Shaping a minibinder for a thioredoxin-like protein

The target is a thioredoxin-like fold domain-containing protein from Beggiatoa alba: MYEFIVYGPGCANCSNTENLIRQVLTAQNLPFTLKKVTDYQEMAIAGVLSTPTVTLNGKVMTKKAKVPTEEEVNTWLKSLA

The starting design is a 78-residue minibinder: DNEYSFSDREIERLLRRAMRRVVKEHPDYRDLLERNFDKLLRLARAVIKKNPDASPEEALEFFYNLLLQVIERAKKAQ

Co-folded model of the target and the binder:
């Protein structure tokens, strides 16, 4: 149901973003998948200039290359309800 | 908000600036980067067109890291 992609080369901010998403979804017992994309050519094709960038079900959710907050992740989940 | 817009010439200039930095750091890979320049320029233009509000600094950081990744993969292919 919830399909996350985190774009980024695997830096600390990218890892923190992945961990936060897992924490929030697991705490709510929500099923999800998470894919990591580290390839800069693939990022260019996807139009991702800044990292980390998060998509949820194919929609870009992050507005700036920042680690999202728990509140922001919850807002993303509500937008799909 | 569309604060910055790059012409095709400006995109090429920024990619070449990133390439000069990478070649200074990795002189043995100059020919590899030059052989792939047309592909790299097409990728550079594609990502900037999808990010019209990008700053020059954001573009340079992306291009620099793209070039480093090309070199990293070439080293692993040895």
């Amino acid at each position: 149901m919830y399909e996350f992609i985190v774009y980024g080369p695997g830096c600390a901010n990218c890892s923190n973003t992945e961990n936060l998403i897992r924490q929030v979804l697991t705490a709510q017992n929500l099923p999800f998948t998470l894919k990591k994309v580290t390839d800069y050519q693939e990022m260019a094709i996807a139009g991702v200039l800044s990292t980390p960038t998060v998509t949820l079900n194919g929609k870009v959710m992050t507005k700036k290359a920042k680690v999202p907050t728990e509140e922001e992740v919850n807002t993303w989940l509500k937008s799909l309800a | 908000d569309n604060e910055y817009s790059f012409s095709d010439r400006e995109i090429e200039r920024l990619l070449r600036r990133a390439m000069r930095r990478v070649v200074k750091e990795h002189p043995d890979y100059r020919d590899l980067l030059e052989r792939n320049f047309d592909k790299l320029l097409r990728l550079a233009r594609a990502v900037i067109k999808k990010n019209p509000d990008a700053s020059p600094e954001e573009a340079l950081e992306f291009f620099y890291n793209l070039l480093l990744q090309v070199i990293e993969r070439a080293k692993k292919a040895q």

The site is a helical stretch of the target (Y40, Q41, M43, A44, I45) flanked by loops (T38, D39 and G47 through S50). From binder helix 2, K39 hydrogen-bonds to target Q41, L43 lies against the target helix, and V47 and K50 meet the loop after it, where binder N51 adds a backbone hydrogen bond. From helix 3, F62, N65, L66 and Q69 gather around target Y40, and R73 pairs with target D39.

All structures and binding effects here are computed, not measured. Each variant is built from the best design so far, the working design, and compared with it. Residues belong to the binder unless marked as the target's.

Together, L43H, F62V and V70N leave a far weaker predicted binder. L43 originally covers target Q41, A44 and I45, F62 rests on target Y40, M43, A44 and L49, and V70 only grazes target Q41. The variant cannot be placed reliably, plausibly because a polar histidine and a small valine cover this nonpolar patch poorly.

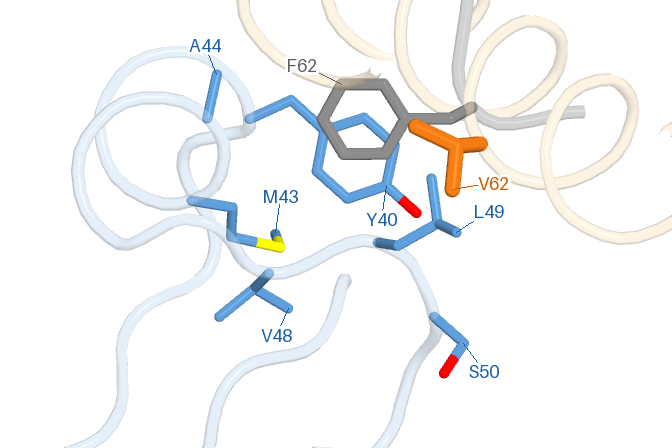
F62V beside target Y40, M43, A44 and L49, with the old side chain gray, the new one orange and target residues blue. Throughout, dashed lines are the polar contacts of just the one model drawn; the discussion ignores those that don't recur across predictions.

The set K50N, N65V and Q69R likely makes the binder much looser. In the working design, K50 touches target G47, N65 touches target Y40, and Q69 hydrogen-bonds to the backbone of target T38 and Y40. No dependable complex emerges. Arginine may fit those backbone groups badly, though the other edits could share the blame.

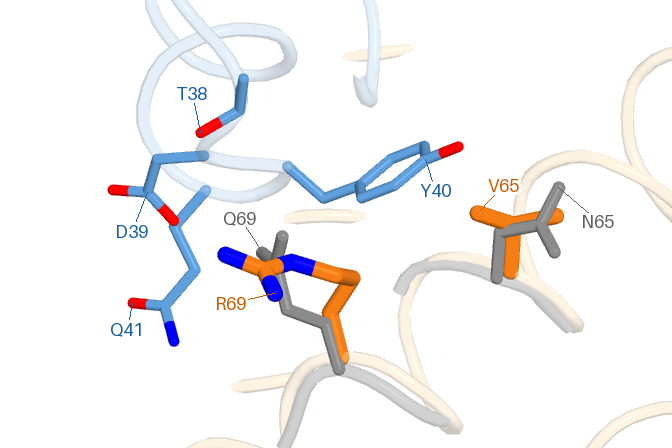
Q69R and N65V near target T38, D39 and Y40, overlaid on the earlier pose.

With K39A, N51F, N65V and V70N, the complex is predicted to form far less readily. The new contacts are uncertain, but alanine and phenylalanine side chains cannot supply the hydrogen bonds from K39 to target Q41 and from N51 to the target G47 backbone. That loss may contribute.

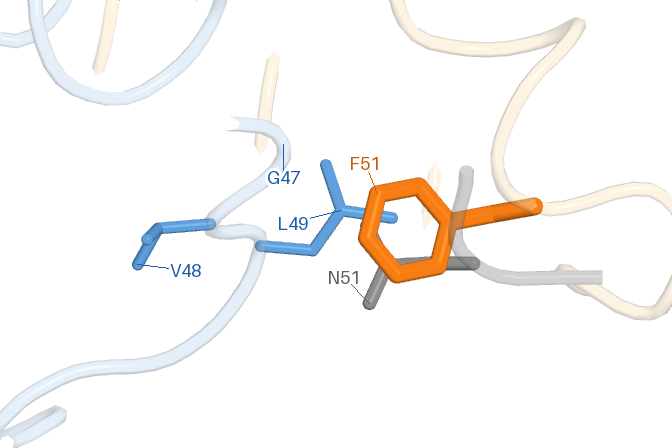
N51F beside target G47, V48 and L49.

In the model, V47A, E58D and L66I render the binder much less sticky. V47 normally nestles against target A44, G47, V48 and L49, L66 meets target Y40 and Q41, and E58 brushes target L49. Although the edits look mild, the variant finds no clear seat. Alanine may leave a gap, and isoleucine branches closer to the backbone than leucine does.

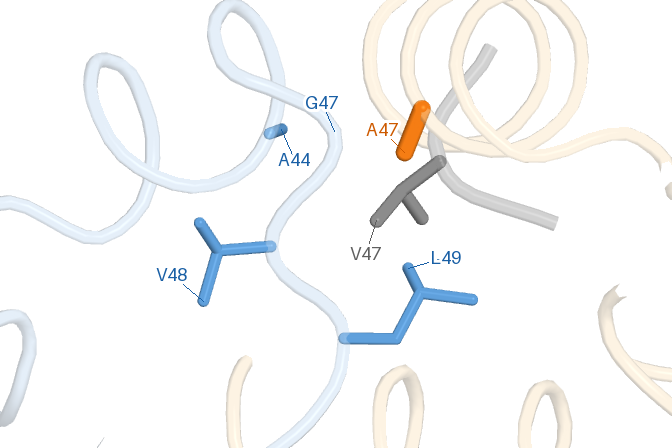
V47A beside target A44, G47, V48 and L49.

Predicted affinity after K50F, F62M and R73Y is sharply reduced, and the binder's position is unresolved. Tyrosine lacks the charge for R73's salt bridge to target D39, methionine replaces the flat ring lying on the target helix, and phenylalanine puts bulk by target G47. Any of these could be costly.

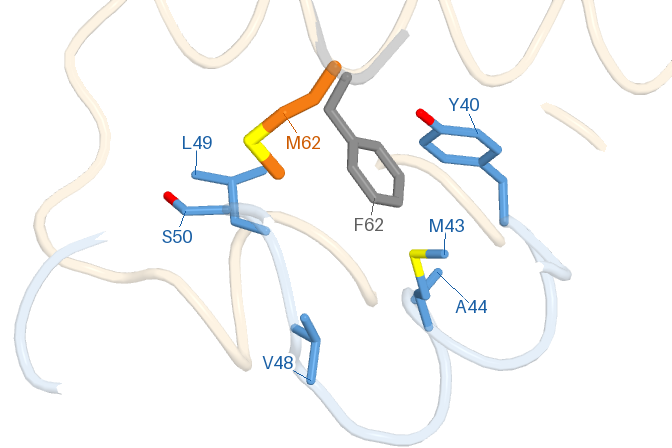
F62M near target Y40, M43, A44 and L49, overlaid on the earlier pose.

In the V47I, E58P, L66R and R73Q variant, modelled recognition of the target is far poorer. Without a trustworthy structure, chemistry offers only suspects. Proline can disturb helix 3, arginine brings charge to leucine's place against target Y40 and Q41, and glutamine gives up the salt bridge to target D39.

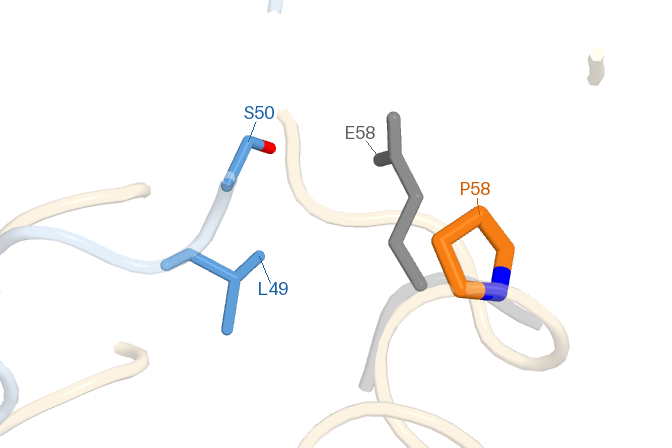
E58P near target L49 and S50, overlaid on the earlier pose.

The edits V47L, F62L and Q69N leave a much weaker binder in the prediction, with no settled placement. Each keeps its broad chemical class, so shape is the likely issue. Leucine offers less surface than the F62 ring, and asparagine, one carbon shorter than Q69, may miss the backbone of target T38 and Y40.

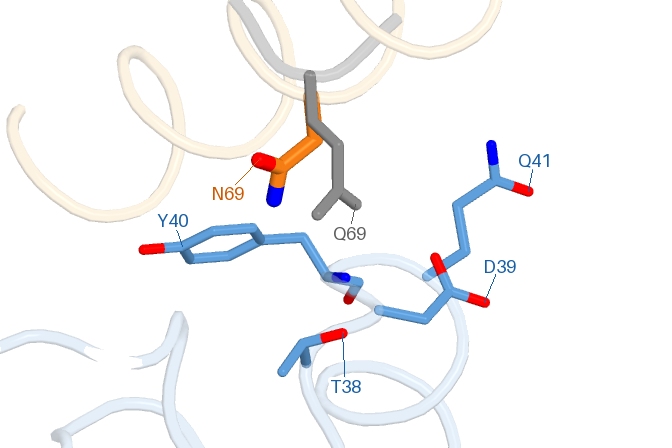
Q69N near target T38, D39 and Y40, overlaid on the earlier pose.

Combining V47M, L66M and R73K likely makes the binder neither tighter nor looser. M47 holds target A44 and L49 but releases target G47 and V48. M66 still meets target Y40 and Q41, and K73 preserves the salt bridge. Elsewhere, L40 gains target Q41 and E58 settles on target L49, while L43 loses target A44. Flexible nonpolar chains and a conserved charge appear to be adequate substitutes. The starting sequence remains the working design.

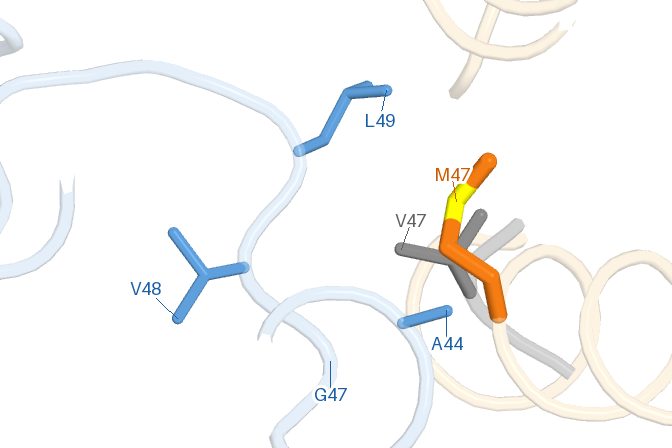
V47M beside target A44, G47, V48 and L49.

With N51K, E58R, F62L and N65K, the complex is expected to form much less readily, and its geometry is uncertain. The edits replace the amide bonded to target G47, add positive charge near target L49 and Y40, and again remove the F62 ring. Their separate costs cannot be told apart.

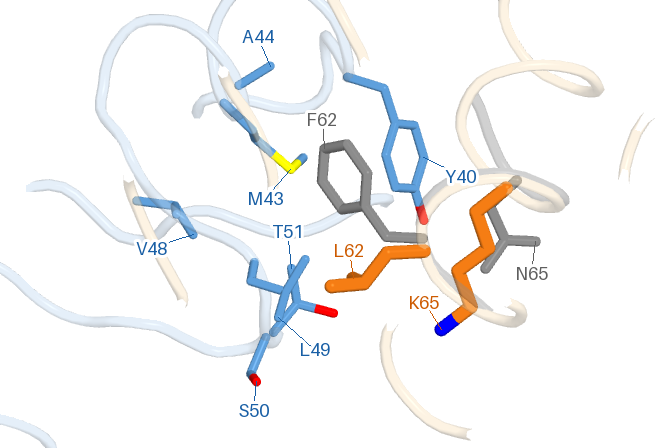
F62L and N65K near target Y40, M43, A44 and L49, overlaid on the earlier pose.

The edits L14M, A46H and V47L render the modelled binder stickier. A46, in helix 2, has no steady contact, whereas H46 leans on target I45 and hydrogen-bonds to its backbone. L47 keeps target G47, V48 and L49, though here it loses target A44. M14, in helix 1, makes no lasting contact. Q69 trades its bond to the target T38 backbone for one to target D39, and R73 keeps its salt bridge with less packing. Histidine, offering both a flat face and polar nitrogens, is a plausible source of the gain, but it is not tested alone. All three edits enter the working design.

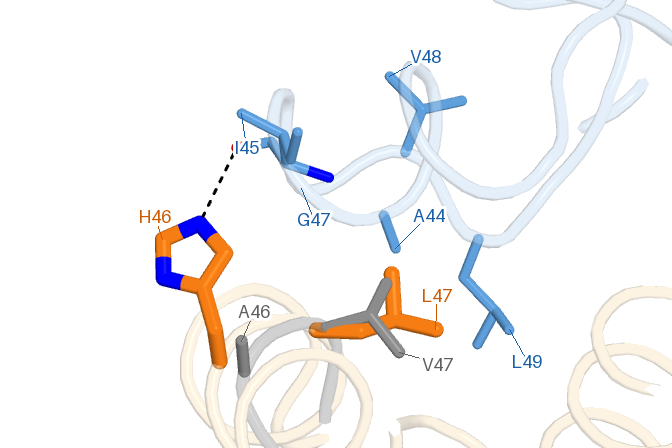
V47L and A46H beside target A44, I45, G47, V48 and L49.

Computed affinity after H46M, A54L, N65V and Q69V falls steeply, with no reliable arrangement of the chains. Methionine and valine cannot reproduce the hydrogen bonds from H46 to target I45 and from Q69 to target D39 and Y40. A54L also enlarges a loop residue that skims target L49. Extra nonpolar surface apparently does not compensate.

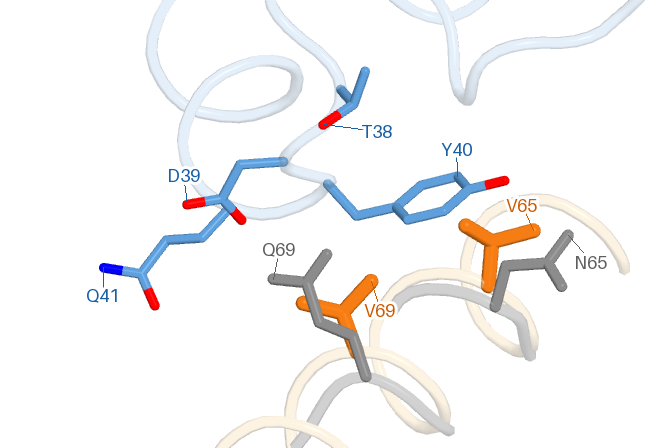
Q69V and N65V near target T38, D39 and Y40, overlaid on the earlier pose.

In the L43E, K50R and R73K variant, predicted recognition is far poorer and the contacts are unresolved. K50R keeps its charge beside target G47, and R73K has been tolerated in another combination. Suspicion therefore falls on L43E, which would press a carboxylate against nonpolar target A44 and I45.

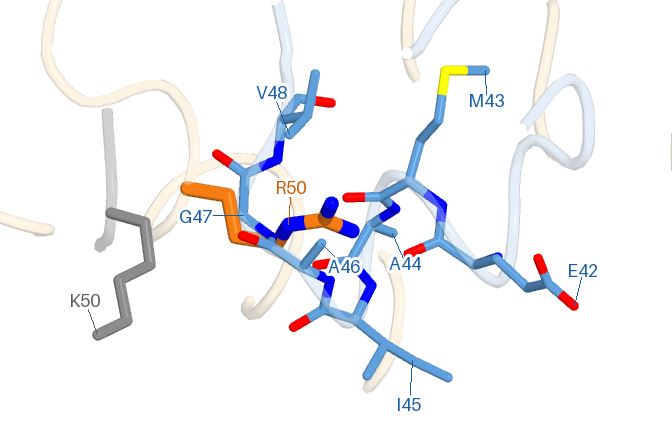
K50R near target residues E42 through V48, overlaid on the earlier pose.

Together, L47N, N51A, E58D and F62L leave a far weaker predicted binder with no clear orientation. All four positions ordinarily touch target L49, E58 only lightly. A polar residue at 47, a smaller one at 62 and the loss of N51's hydrogen bond probably undermine the hold on that loop.

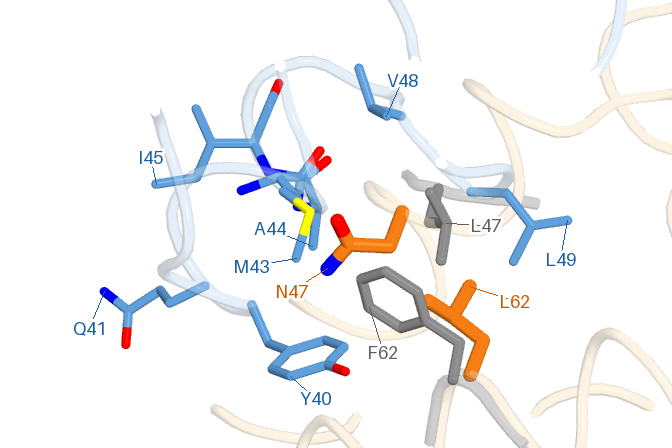
L47N and F62L near target Y40, M43, A44, V48 and L49, overlaid on the earlier pose.

The set L43V, E58A, N65S and L66F likely makes the binder much looser. No convincing complex is available to show why. Valine may fall short of the target helix, and serine of target Y40, while phenylalanine may crowd the space by target Y40 and Q41 that accepts leucine or methionine.

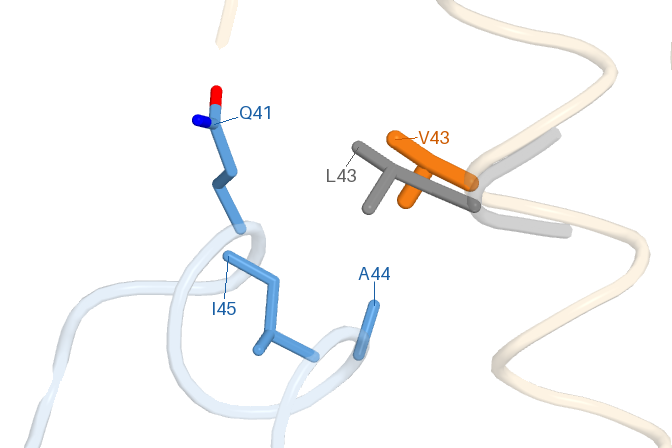
L43V near target Q41, A44 and I45, overlaid on the earlier pose.

With D1S, N2P, E34R and E57D, the complex is predicted to form more readily. The first two edits sit at the N-terminus and the others in helices 2 and 3. None of these positions steadily touches the target before or after, so contacts do not explain the gain. Effects on the binder's fold or net charge are possible. All four edits join the working design.

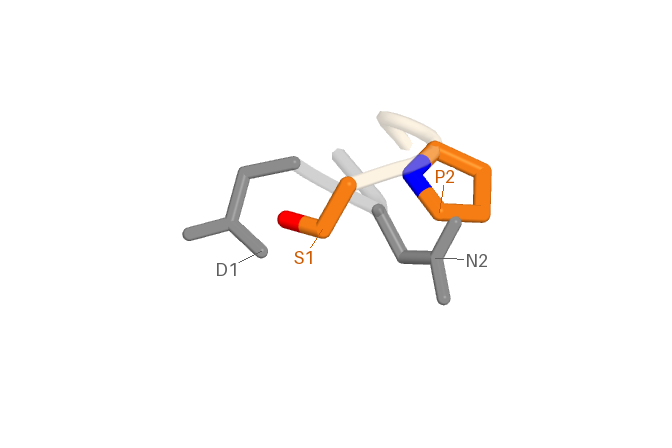
D1S and N2P, with no target residue near enough to draw.

In the model, A54L, E58R, F62Y and N65D render the binder far less sticky, leaving its placement in doubt. Tyrosine keeps the ring at 62 but adds a hydroxyl that may be hard to accommodate among target Y40, M43, A44 and L49. The larger residues near target L49, or the new charge beside target Y40, could also be responsible.

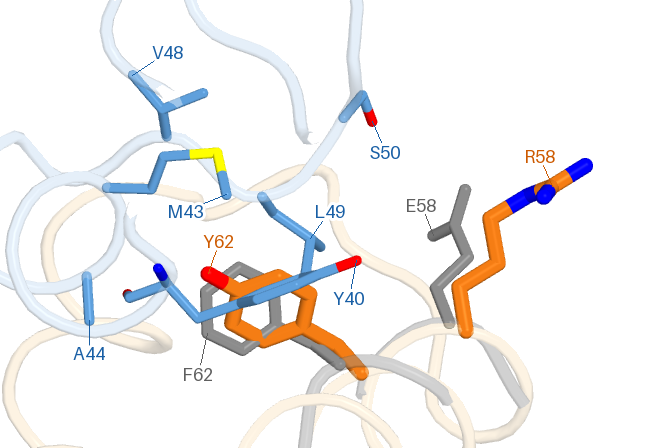
F62Y and E58R near target Y40, M43, L49 and S50, overlaid on the earlier pose.

Expected affinity after Y4S, M14L, N65K and V70Q is about unchanged. K65 lies against target Y40 as N65 does, and positions 4 and 14 stay out of contact. Q70 gains a hydrogen bond to target Q41, while L47 loses a contact with target A44 that the working design has by now regained. The two changes may offset each other. These edits are not kept.

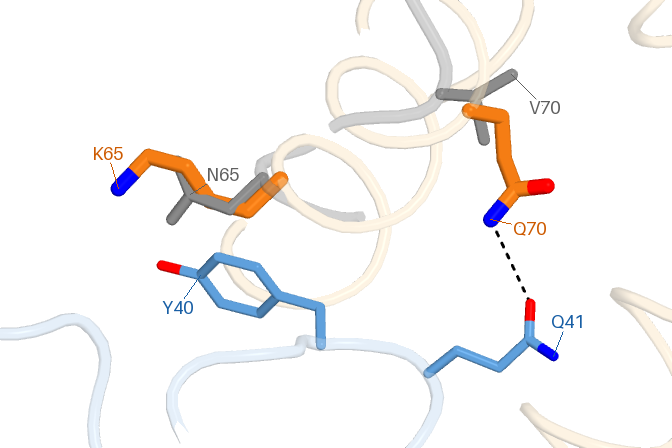
N65K and V70Q beside target Y40 and Q41.

In the K24R, K39F, N65K and V70Q variant, predicted recognition is far poorer. K39 now only grazes target Q41 in the working design, but F39 spreads over target Y40, M43 and V48 through T51, and the binder shifts. K65 leaves target Y40, Q70 bonds to the backbone of target A44 and V48, L43 loses target I45, and L47 loses target A44. Since N65K and V70Q were just tolerated and R24 makes no steady contact, K39F is the likeliest cause. Its ring may compete for the patch that F62 normally covers.

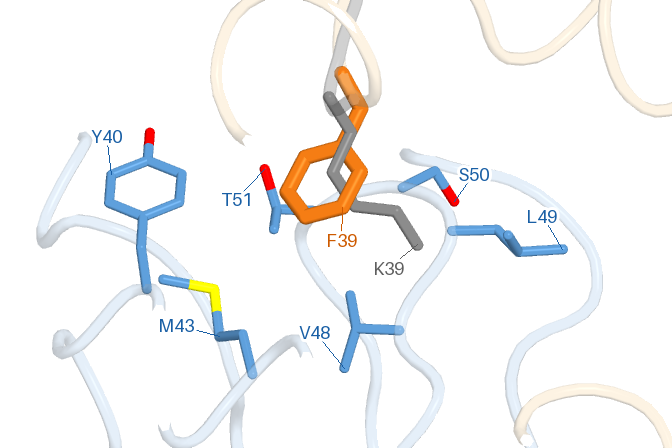
K39F near target Y40, M43 and V48 through T51, with the earlier binder overlaid on the variant's pose.

The best design overall carries D1S, N2P, L14M, E34R, A46H, V47L and E57D, and is predicted to bind far better than the start, through a confidently modelled interface: SPEYSFSDREIERMLRRAMRRVVKEHPDYRDLLRRNFDKLLRLARHLIKKNPDASPDEALEFFYNLLLQVIERAKKAQ

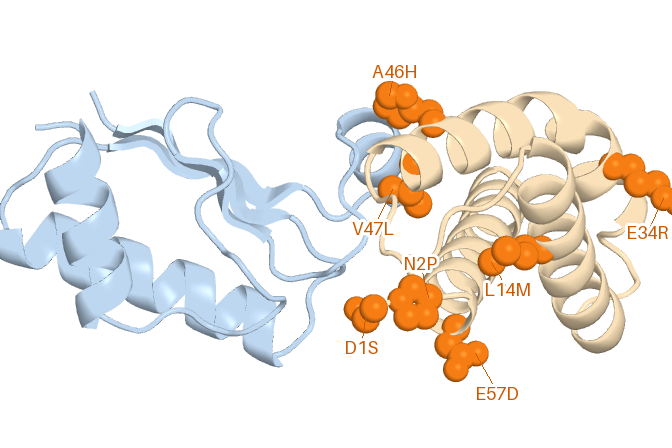
The whole final complex, with the target pale blue, the binder pale orange and side chains that differ from the start as orange spheres.

Against this target, the predictions favor a closely fitted nonpolar center. Phenylalanine at 62 covers target Y40, M43, A44 and L49, supported by leucines at 43 and 66 on the target helix and at 47 on the adjoining loop. Methionine can serve at 47 and 66. Every variant that replaces L43 or F62 fares much worse, although always alongside other edits.

Around that center, they favor polar side chains that reach the target's exposed backbone: histidine at 46 for target I45, asparagine at 51 for target G47, and glutamine at 69 for target Y40, with a further bond to target D39. Arginine or lysine at 73 answers that aspartate's charge. Lysine at 50 and asparagine or lysine at 65 complete the rim, and positions away from the interface are also worth varying.

The predictions argue against combinations that shrink the central residues, make them polar or charged, or strip the rim of its hydrogen bonds and salt bridge. They also caution against an aromatic residue at 39, where new contacts come with a displaced binder.